# Fitting a minibinder to a helical face of Listeria PdaA

A protein surface that mixes exposed hydrophobic groups with amides and charges poses a chemical problem: a binder has to cover the greasy parts without cutting the polar ones off from water or another partner. This site on the probable polysaccharide deacetylase PdaA from Listeria was such a surface, with tryptophans and an isoleucine lying among glutamines, glutamates and a lysine. The binder was a helical miniprotein of 68 residues.

The target sequence: MQQVSKEKTIALTFDDGPSSLYTPKILDVLRKHHAKATFFVLGSNVEKNPALVKREMAEGHQVGNHSWDHPLLTKRLAKEVAQQIWGTQIAVYQATGHFPAVVRPPYGGVDRQVAEVAGVPIVEWTIDTLDWKAKSGNSVTNAVLANAGQGEIVLMHDIHGKTAASLDKTLRVLKKRGYRFVTVNELLGQELQSGCEYFSSYNHRTVK

The starting binder: MSFSVFKEAMDLIEELFLERGATKEEVIDELKEFFEKNGYKLDRDVLRKYLDRLLNSPPFKEIFKRNR

The two are predicted to dock like this:
């Protein structure tokens, strides 16, 4: 029997950035561990910190689209959805020279109209760390460690200090468990379909 | 504000196609000038890709299907 390495992969994702205060700290820790992640950015924050978004991409991370300013897209007219998504597409392109290949809607809220306007695959998650209300960095780490598995997508937010503080330990422990940290594109592969929403490497559905 | 630029761009696209009968290349020219005035540097190929995506998605897909 040939020795096939059983490599485990997990995608860490960060919504709502960039944050001038916390995104650099997260990038430094990712670099220390040779880890890649995915940042679903708000267009409003890209405009404030385009150099950080350029840095995310230059350091090998993926940049996804999280709308312009975080409205629930399923409650908006098609024109408003288009403004939210394409505004951020343009802002990221201006900062990096590339259009985001994936969208994560605010609150995970998607319907057929949102998916059609997005025109790229929708990415959700399987592991919600609830970092926005965490009492400590350890609680964020524990939420990841308790639920981690092959092909999982982890939701965090790079606008919170406890999230940034948690990351070094999370990466260290998961590396000991044999995980490699990959972008969403690397985790899910190249056959992603617009009109679908992806929760993990093993769970997706057509948007209705 | 920066976000209002994209609202105005959408309105401009609609006006050019529906009210003025512009060709796609004429719309690209107008968008390039519009975005440059607003501090965005987008070349024609980028604008063409952006416009193609918009025309094939809501709301423009439905608007032009009805009028074309």
């Amino acid at each position: 029997m040939q020795q096939v390495s059983k490599e485990k992969t997990i995608a860490l994702t960060f919504d709502d950035g960039p944050s001038s205060l916390y995104t650099p700290k997260i990038l430094d820790v990712l670099r220390k561990h040779h880890a890649k992640a995915t940042f679903f950015v708000l267009g409003s924050n890209v405009e404030k910190n385009p150099a950080l978004v350029k840095r995310e991409m230059a350091e090998g991370h993926q940049v996804g689209n999280h709308s312009w300013d975080h409205p629930l897209l399923t409650k908006r007219l098609a024109k408003e959805v288009a403004q939210q998504i394409w505004g951020t597409q343009i802002a990221v392109y201006q900062a990096t020279g590339h259009f985001p290949a994936v969208v994560r809607p605010p609150y995970g809220g998607v319907d057929r109209q949102v998916a059609e306007v997005a025109g790229v695959p929708i990415v959700e998650w399987t592991i919600d760390t609830l970092d926005w209300k965490a009492k400590s960095g350890n609680s964020v780490t524990n939420a990841v460690l308790a639920n981690a598995g092959q092909g999982e997508i982890v939701l965090m937010h790079d606008i919170h200090g406890k999230t940034a503080a948690s990351l070094d330990k999370t990466l260290r422990v998961l590396k000991k468990r044999g995980y490699r940290f990959v972008t969403v594109n690397e985790l899910l592969g190249q056959e992603l379909q617009s009109g679908c929403e992806y929760f993990s490497s093993y769970n997706h559905r057509t948007v209705k | 504000m920066s976000f209002s630029v994209f609202k105005e761009a959408m309105d401009l696209i609609e006006e050019l196609f529906l009210e003025r009968g512009a060709t796609k290349e004429e719309v690209i020219d107008e968008l390039k000038e519009f975005f440059e005035k607003n501090g965005y540097k987008l070349d024609r190929d980028v604008l063409r890709k952006y416009l193609d995506r918009l025309l094939n998605s809501p709301p423009f897909k439905e608007i032009f299907k009805r009028n074309r």

All structures and outcomes here were predicted by a model, and none was tested experimentally. Each trial began from the best design so far, and its swaps were kept only if they improved on it.

## The loop beside the target's Gln94

The first trial changed the binder's tyrosine 40 to histidine. This loop tyrosine had formed a hydrogen bond with the target's Glu47 and rested against both Glu47 and Gln94. Predicted affinity stayed about the same, so the tyrosine remained. His40 made a hydrogen bond to the target's Gln94 instead, and the binder's Leu42 also reached that glutamine, suggesting an even trade between polar arrangements.

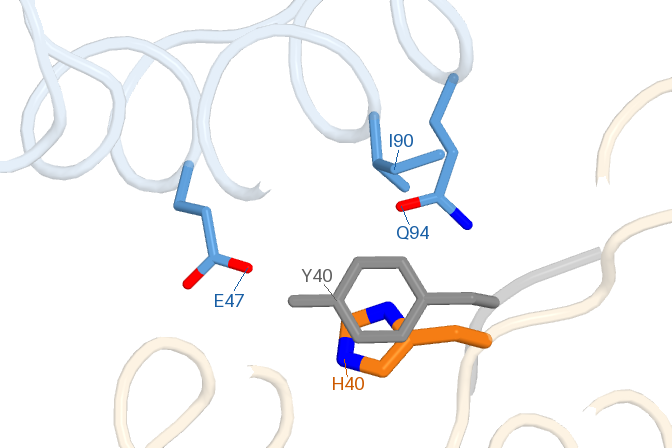
Tyrosine 40 to histidine, with the old side chain in gray, the new one in orange, and the target's Glu47, Ile90 and Gln94 in blue. The close-ups each come from a single predicted structure, whose polar contacts are dashed; the description keeps to bonds found in a majority of the models.

The next trial combined serine 2 to alanine, lysine 41 to histidine, leucine 42 to isoleucine and tyrosine 50 to glycine. Ser2 had grazed the target's Glu47 and Trp68. In the loop, the backbone of Lys41 had hydrogen-bonded to the target's Gln94 and Leu42 had touched its Ile90, while Tyr50, in the third helix, had covered its Trp86 and Ile90.

The variant scored far below the starting design, and the model could not place it reliably. Glycine removes the aromatic ring and tends to destabilize helices, which made it a plausible cause, although no swap was tested separately.

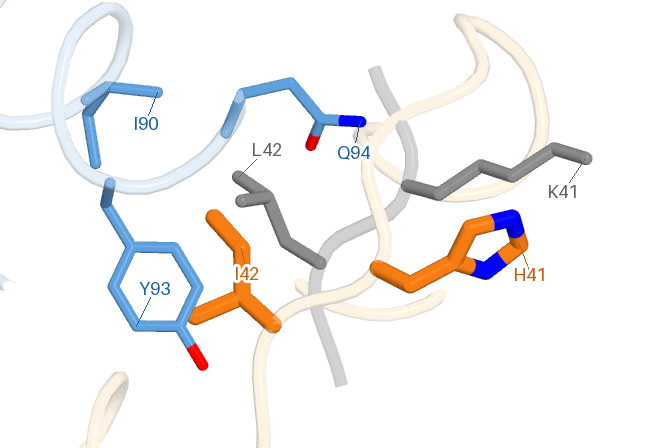
Leucine 42 to isoleucine and lysine 41 to histidine, near the target's Ile90, Tyr93 and Gln94.

## Around the target's Lys79 and Val117

In the binder's first helix, a swap of aspartate 11 to serine replaced an acid that had formed a salt bridge with the target's Lys79. By the model, the variant was about as likely to bind as the start, and it was not kept. Ser11 only brushed the lysine, and the binder's Tyr40 lost its packing against the target's Glu47. The bridge may have been worth little because water competes well for exposed charges, and the binder's Glu14 offered the lysine another partner.

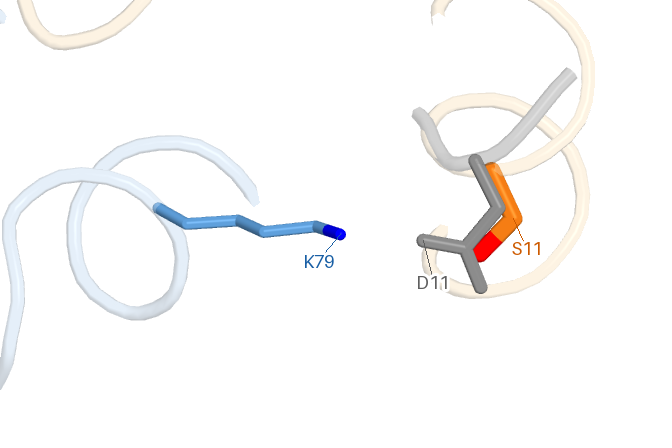
Aspartate 11 to serine, beside the target's Lys79.

Aspartate 11 to glutamine was then tried with glutamate 14 to glutamine, serine 57 to tryptophan and proline 58 to histidine. Both acids had paired with the target's Lys79. In the loop after the third helix, Pro58 had lain against the target's Glu116 and Val117, which Ser57 scarcely reached. Predicted affinity decreased sharply, and no dependable binding position emerged. Neutralizing both acids could have left the lysine without a countercharge, and the bulky rings could have disrupted the loop, but the trial could not separate these effects.

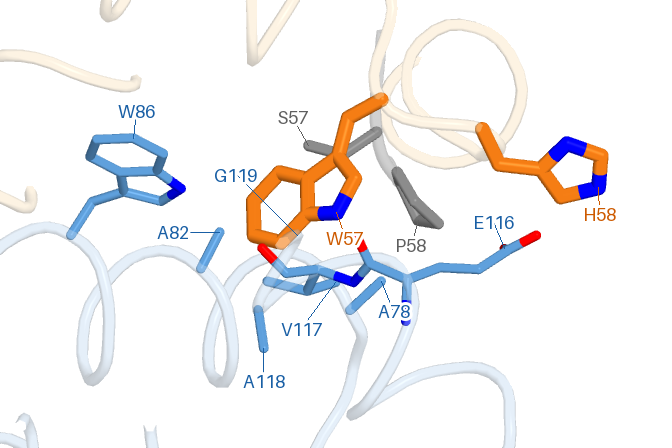
Serine 57 to tryptophan and proline 58 to histidine, laid onto the earlier design's pose near the target's Ala78, Trp86, Glu116 and Val117.

## The face bearing the target's Trp68, Gln83 and Trp86

Another trial in the first helix changed lysine 7 to serine. The lysine had leaned on the target's Gln83. This design scored below the start. Ser7 hardly reached the glutamine, and packing was also lost between the binder's Tyr40 and the target's Glu47, and between the binder's Leu54 and the target's Trp86. Lysine's hydrocarbon stem had probably supplied a surface that serine was too small to replace.

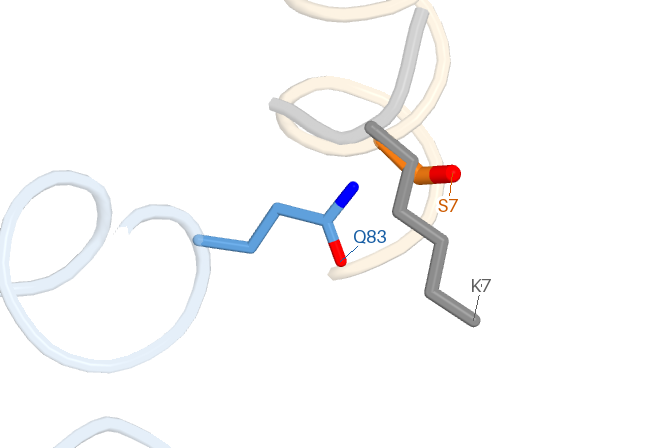
Lysine 7 to serine, opposite the target's Gln83.

One helical turn away, phenylalanine 3 to alanine removed a ring that had sat against the target's Trp68, Gln83 and Gln84. Predicted affinity was essentially unchanged, and the swap was set aside. Of those partners Ala3 retained only Trp68, and the binder's Tyr40 again lost packing with the target's Glu47. The ring apparently gave little net benefit despite its contacts.

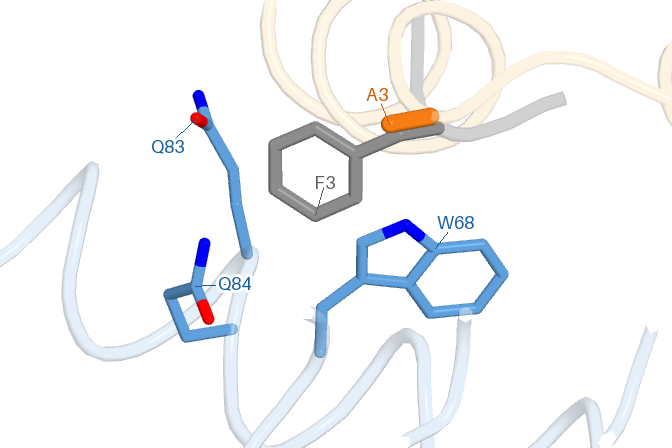
Phenylalanine 3 to alanine, with the target's Trp68, Gln83 and Gln84.

A broader trial joined phenylalanine 6 to tryptophan, methionine 10 to isoleucine, arginine 53 to phenylalanine and proline 59 to glutamate. Phe6 had contacted the target's Trp68, Gly87 and Ile90, and Met10 its Lys79, Ala82 and Gln83. Arg53 had lain along the target's Trp86, and Pro59 against its Ala78 and Lys79.

The model judged this variant far less likely to bind and found no convincing placement for it. Tryptophan might have overfilled the space above the target's Gly87, or losing the proline might have unsettled the binder's fourth helix, but any of the swaps could have contributed.

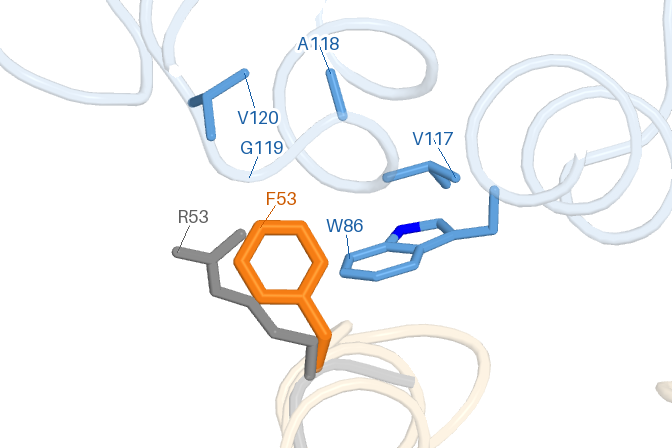
Arginine 53 to phenylalanine, near the target's Trp86 and the stretch from Val117 to Val120.

Still from the starting design, phenylalanine 3 to leucine replaced the ring that faced the target's Trp68, Gln83 and Gln84. Predicted affinity increased, and this became the best design so far. Leu3 touched the same residues, so the contacts alone did not explain the gain. Since alanine had only matched phenylalanine, a medium-sized, branched side chain may have filled the space more comfortably than either.

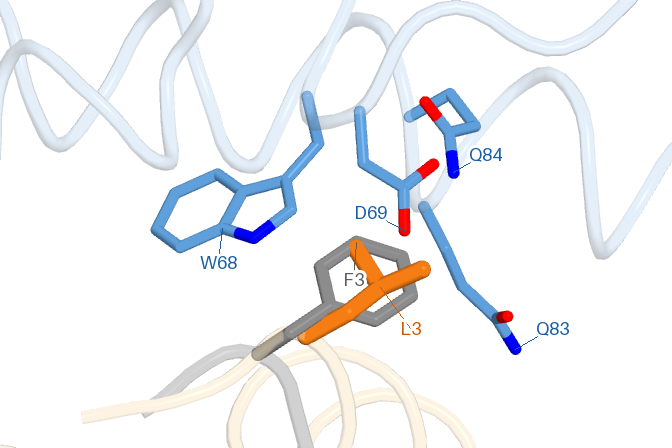
Phenylalanine 3 to leucine, among the target's Trp68, Asp69, Gln83 and Gln84.

## The edge at the target's Glu116 and Val117

With Leu3 in place, serine 57 to phenylalanine enlarged a loop residue that had only skimmed the target's Glu116 and Val117. The result scored far below the best design so far. Phe57 reached the target's Ala78, Gln113, Glu116 and Val117, but the binder's Pro58 lost its hold on the last two, and Leu3 parted from the target's Gln84. The ring seemed to have gained its contacts by displacing existing ones, a reading consistent with the earlier variant carrying tryptophan here.

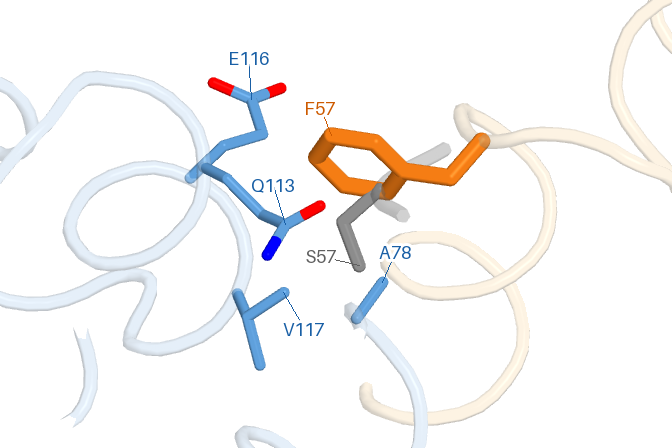
Serine 57 to phenylalanine, with the old binder laid onto the new pose beside the target's Ala78, Gln113, Glu116 and Val117.

## The binder's first helix and amino terminus

Lysine 7 to arginine preserved the positive charge of the side chain resting on the target's Gln83. By the model, binding became less likely. Arg7 still met the glutamine, and the binder's Arg53 gained a hydrogen bond to the backbone of the target's Ala118, but Met10 of the binder lost contact with Gln83. Where serine had perhaps been too small, arginine's broad tip may have disturbed the neighboring packing.

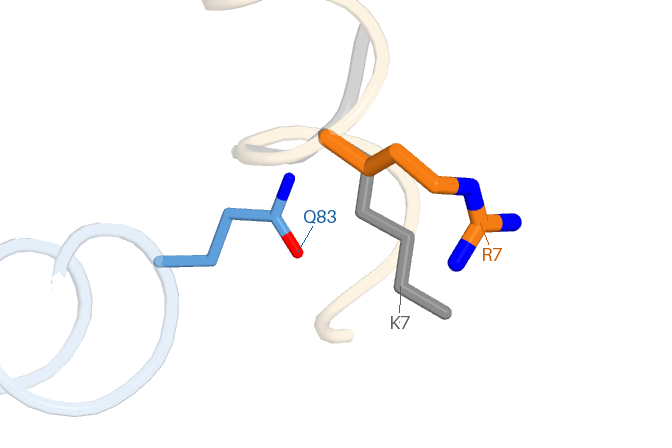
Lysine 7 to arginine, next to the target's Gln83.

Glutamate 14 to aspartate shortened, by one carbon, a binder acid that had bridged to the target's Lys79. A large decrease in predicted affinity followed. Asp14 kept the salt bridge, yet the binder's Met10 and Leu54 came away from the target's Gln83 and Trp86, respectively. Reaching the lysine with a shorter side chain may have pulled the binder out of alignment.

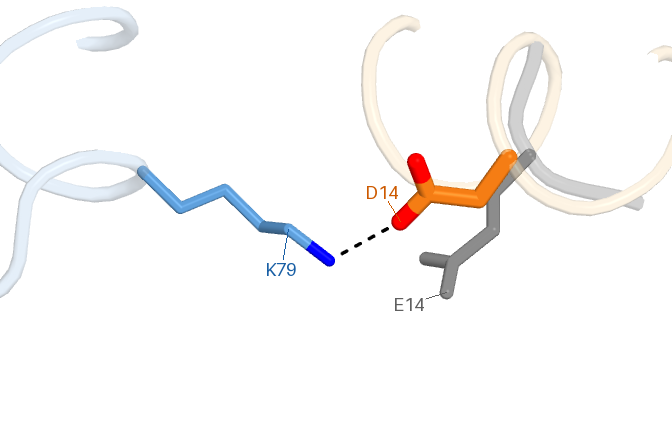
Glutamate 14 to aspartate, facing the target's Lys79.

At the binder's amino terminus, methionine 1 to arginine replaced a neutral side chain lying against the target's Glu47. The variant scored above the best design so far, and Arg1 was carried forward with Leu3. Arginine preserved the packing and added a salt bridge to that glutamate, probably because it offered a similarly long stem with a complementary charge at the tip.

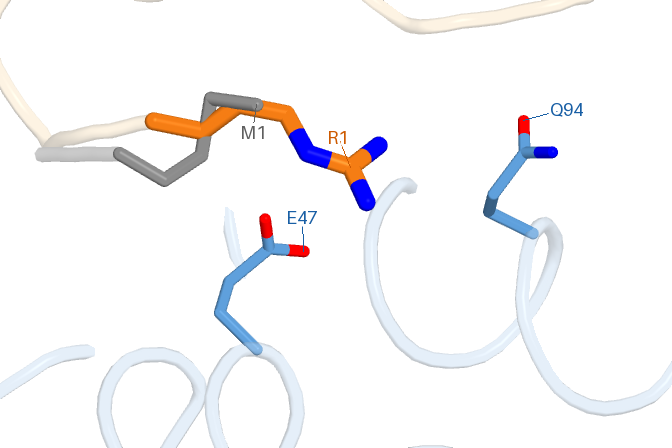
Methionine 1 to arginine, with the target's Glu47 and Gln94.

The following trial brought together lysine 7 to isoleucine, methionine 10 to threonine, lysine 37 to glutamate and lysine 49 to isoleucine. Lys7 had touched the target's Gln83, Met10 its Lys79, Ala82 and Gln83, and Lys49, in the third helix, its Phe99. Lys37, in the second helix, had no lasting contact with the target. This design was more likely to bind, by the model, and all four swaps were kept.

Ile7 and Ile49 retained the partners of the lysines they replaced, and Glu37 stayed clear of the target. Thr10 gave up the target's Ala82 but remained against Lys79 and Gln83, forming a hydrogen bond with the latter. Elsewhere, the binder's Phe6 reached the target's Gln83, Ser57 settled against its Val117, and Arg53 hydrogen-bonded to the backbone of its Glu116. Surrounding Gln83 with hydrophobic groups while giving its amide a partner may have helped, though no single swap could be credited.

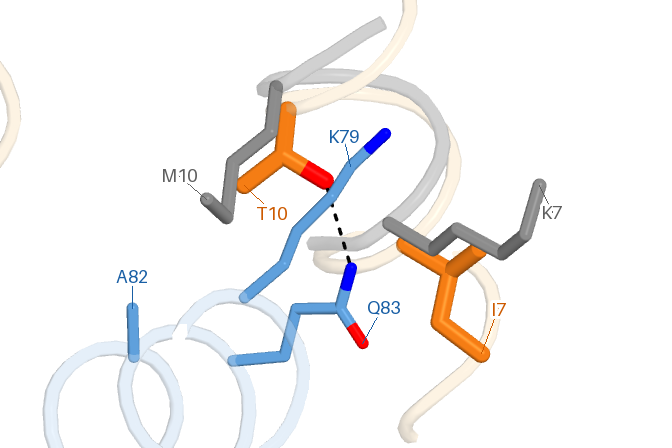
Methionine 10 to threonine and lysine 7 to isoleucine, by the target's Lys79, Ala82 and Gln83.

## The binder's outer surfaces and fourth helix

Leucine 16 to alanine trimmed a first-helix residue that had made no consistent contact with the target. The variant scored level with the best design so far and was not adopted. Ala16 also stayed out of the interface, which probably explained the indifference.

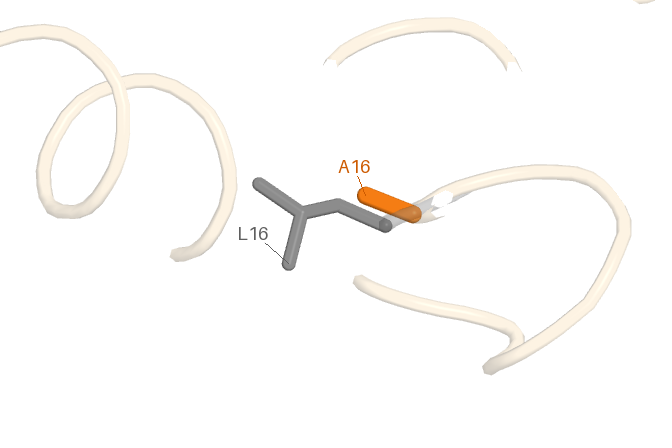
Leucine 16 to alanine, with no target residue close enough to draw.

In the second helix, glutamate 25 to aspartate shortened an acid that had no regular partner on the target. Predicted affinity held steady, and Glu25 remained. Asp25 found no partner either, so side-chain reach presumably mattered less here than at position 14.

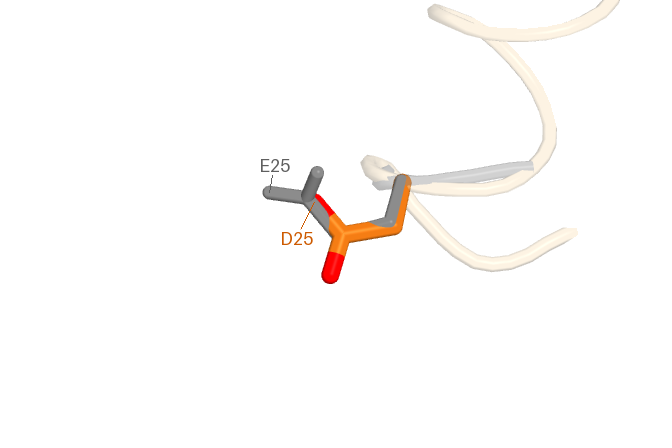
Glutamate 25 to aspartate, with no target residue near enough to show.

Proline 59 to lysine altered the start of the binder's fourth helix, where the ring had nestled against the target's Ala78 and Lys79. The model rated this variant much less likely to bind. Lys59 made only glancing contact with Ala78, while the binder's Phe6 and Ser57 separated from the target's Gln83 and Val117, respectively. Proline had probably supplied both a compact surface and a rigid backbone, which would also fit the earlier variant containing glutamate here.

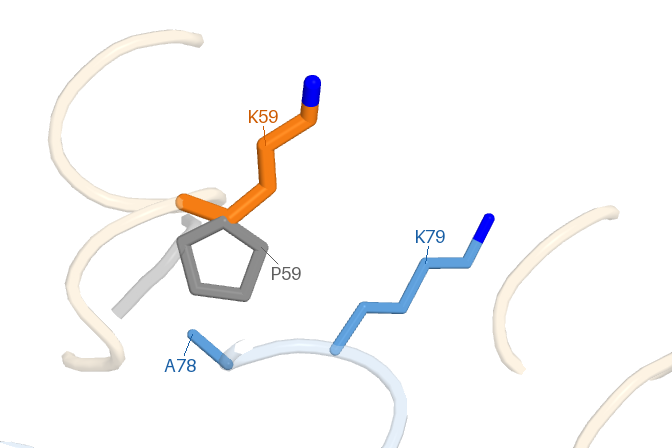
Proline 59 to lysine, beside the target's Ala78 and Lys79.

## The whole interface

The best design overall carried methionine 1 to arginine, phenylalanine 3 to leucine, lysine 7 to isoleucine, methionine 10 to threonine, lysine 37 to glutamate and lysine 49 to isoleucine. It scored far above the start, and its interface was predicted with confidence.

Its sequence: RSLSVFIEATDLIEELFLERGATKEEVIDELKEFFEENGYKLDRDVLRIYLDRLLNSPPFKEIFKRNR

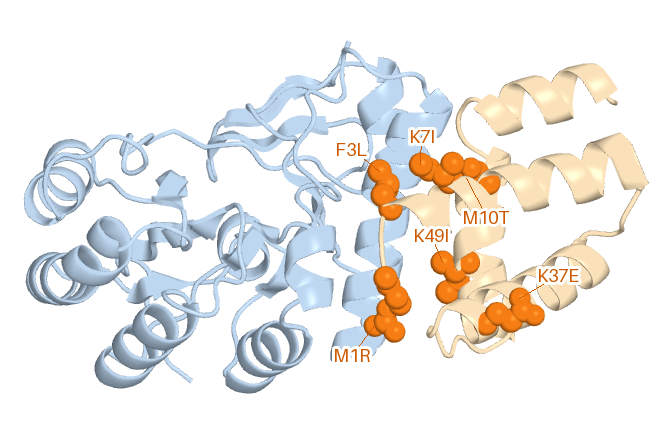
The final complex, with the target in pale blue, the binder in pale orange and the side chains that differ from the start as orange spheres.

The predictions favored a hydrophobic center, with the binder's Phe6, Leu42, Val46, Ile49 and Tyr50 spread over the target's Trp68, Trp86, Ile90, Tyr93 and Phe99, although none of those positions was varied alone. Around the target's Gln83, they favored a medium-sized aliphatic residue at binder position 3 and, as part of a combination, a branched hydrophobe at 7 with a small hydrogen-bonding residue at 10.

At the rim, the model preferred complementary charges with enough reach: arginine at 1 for the target's Glu47 and glutamate at 14 for its Lys79, with the acid at 11 mattering less. It also preferred the compact run of Ser57, Pro58 and Pro59 in the binder. The changes to avoid, by these predictions, were a shorter acid at 14, serine or arginine at 7, a bulky ring at 57 and the loss of proline at 59.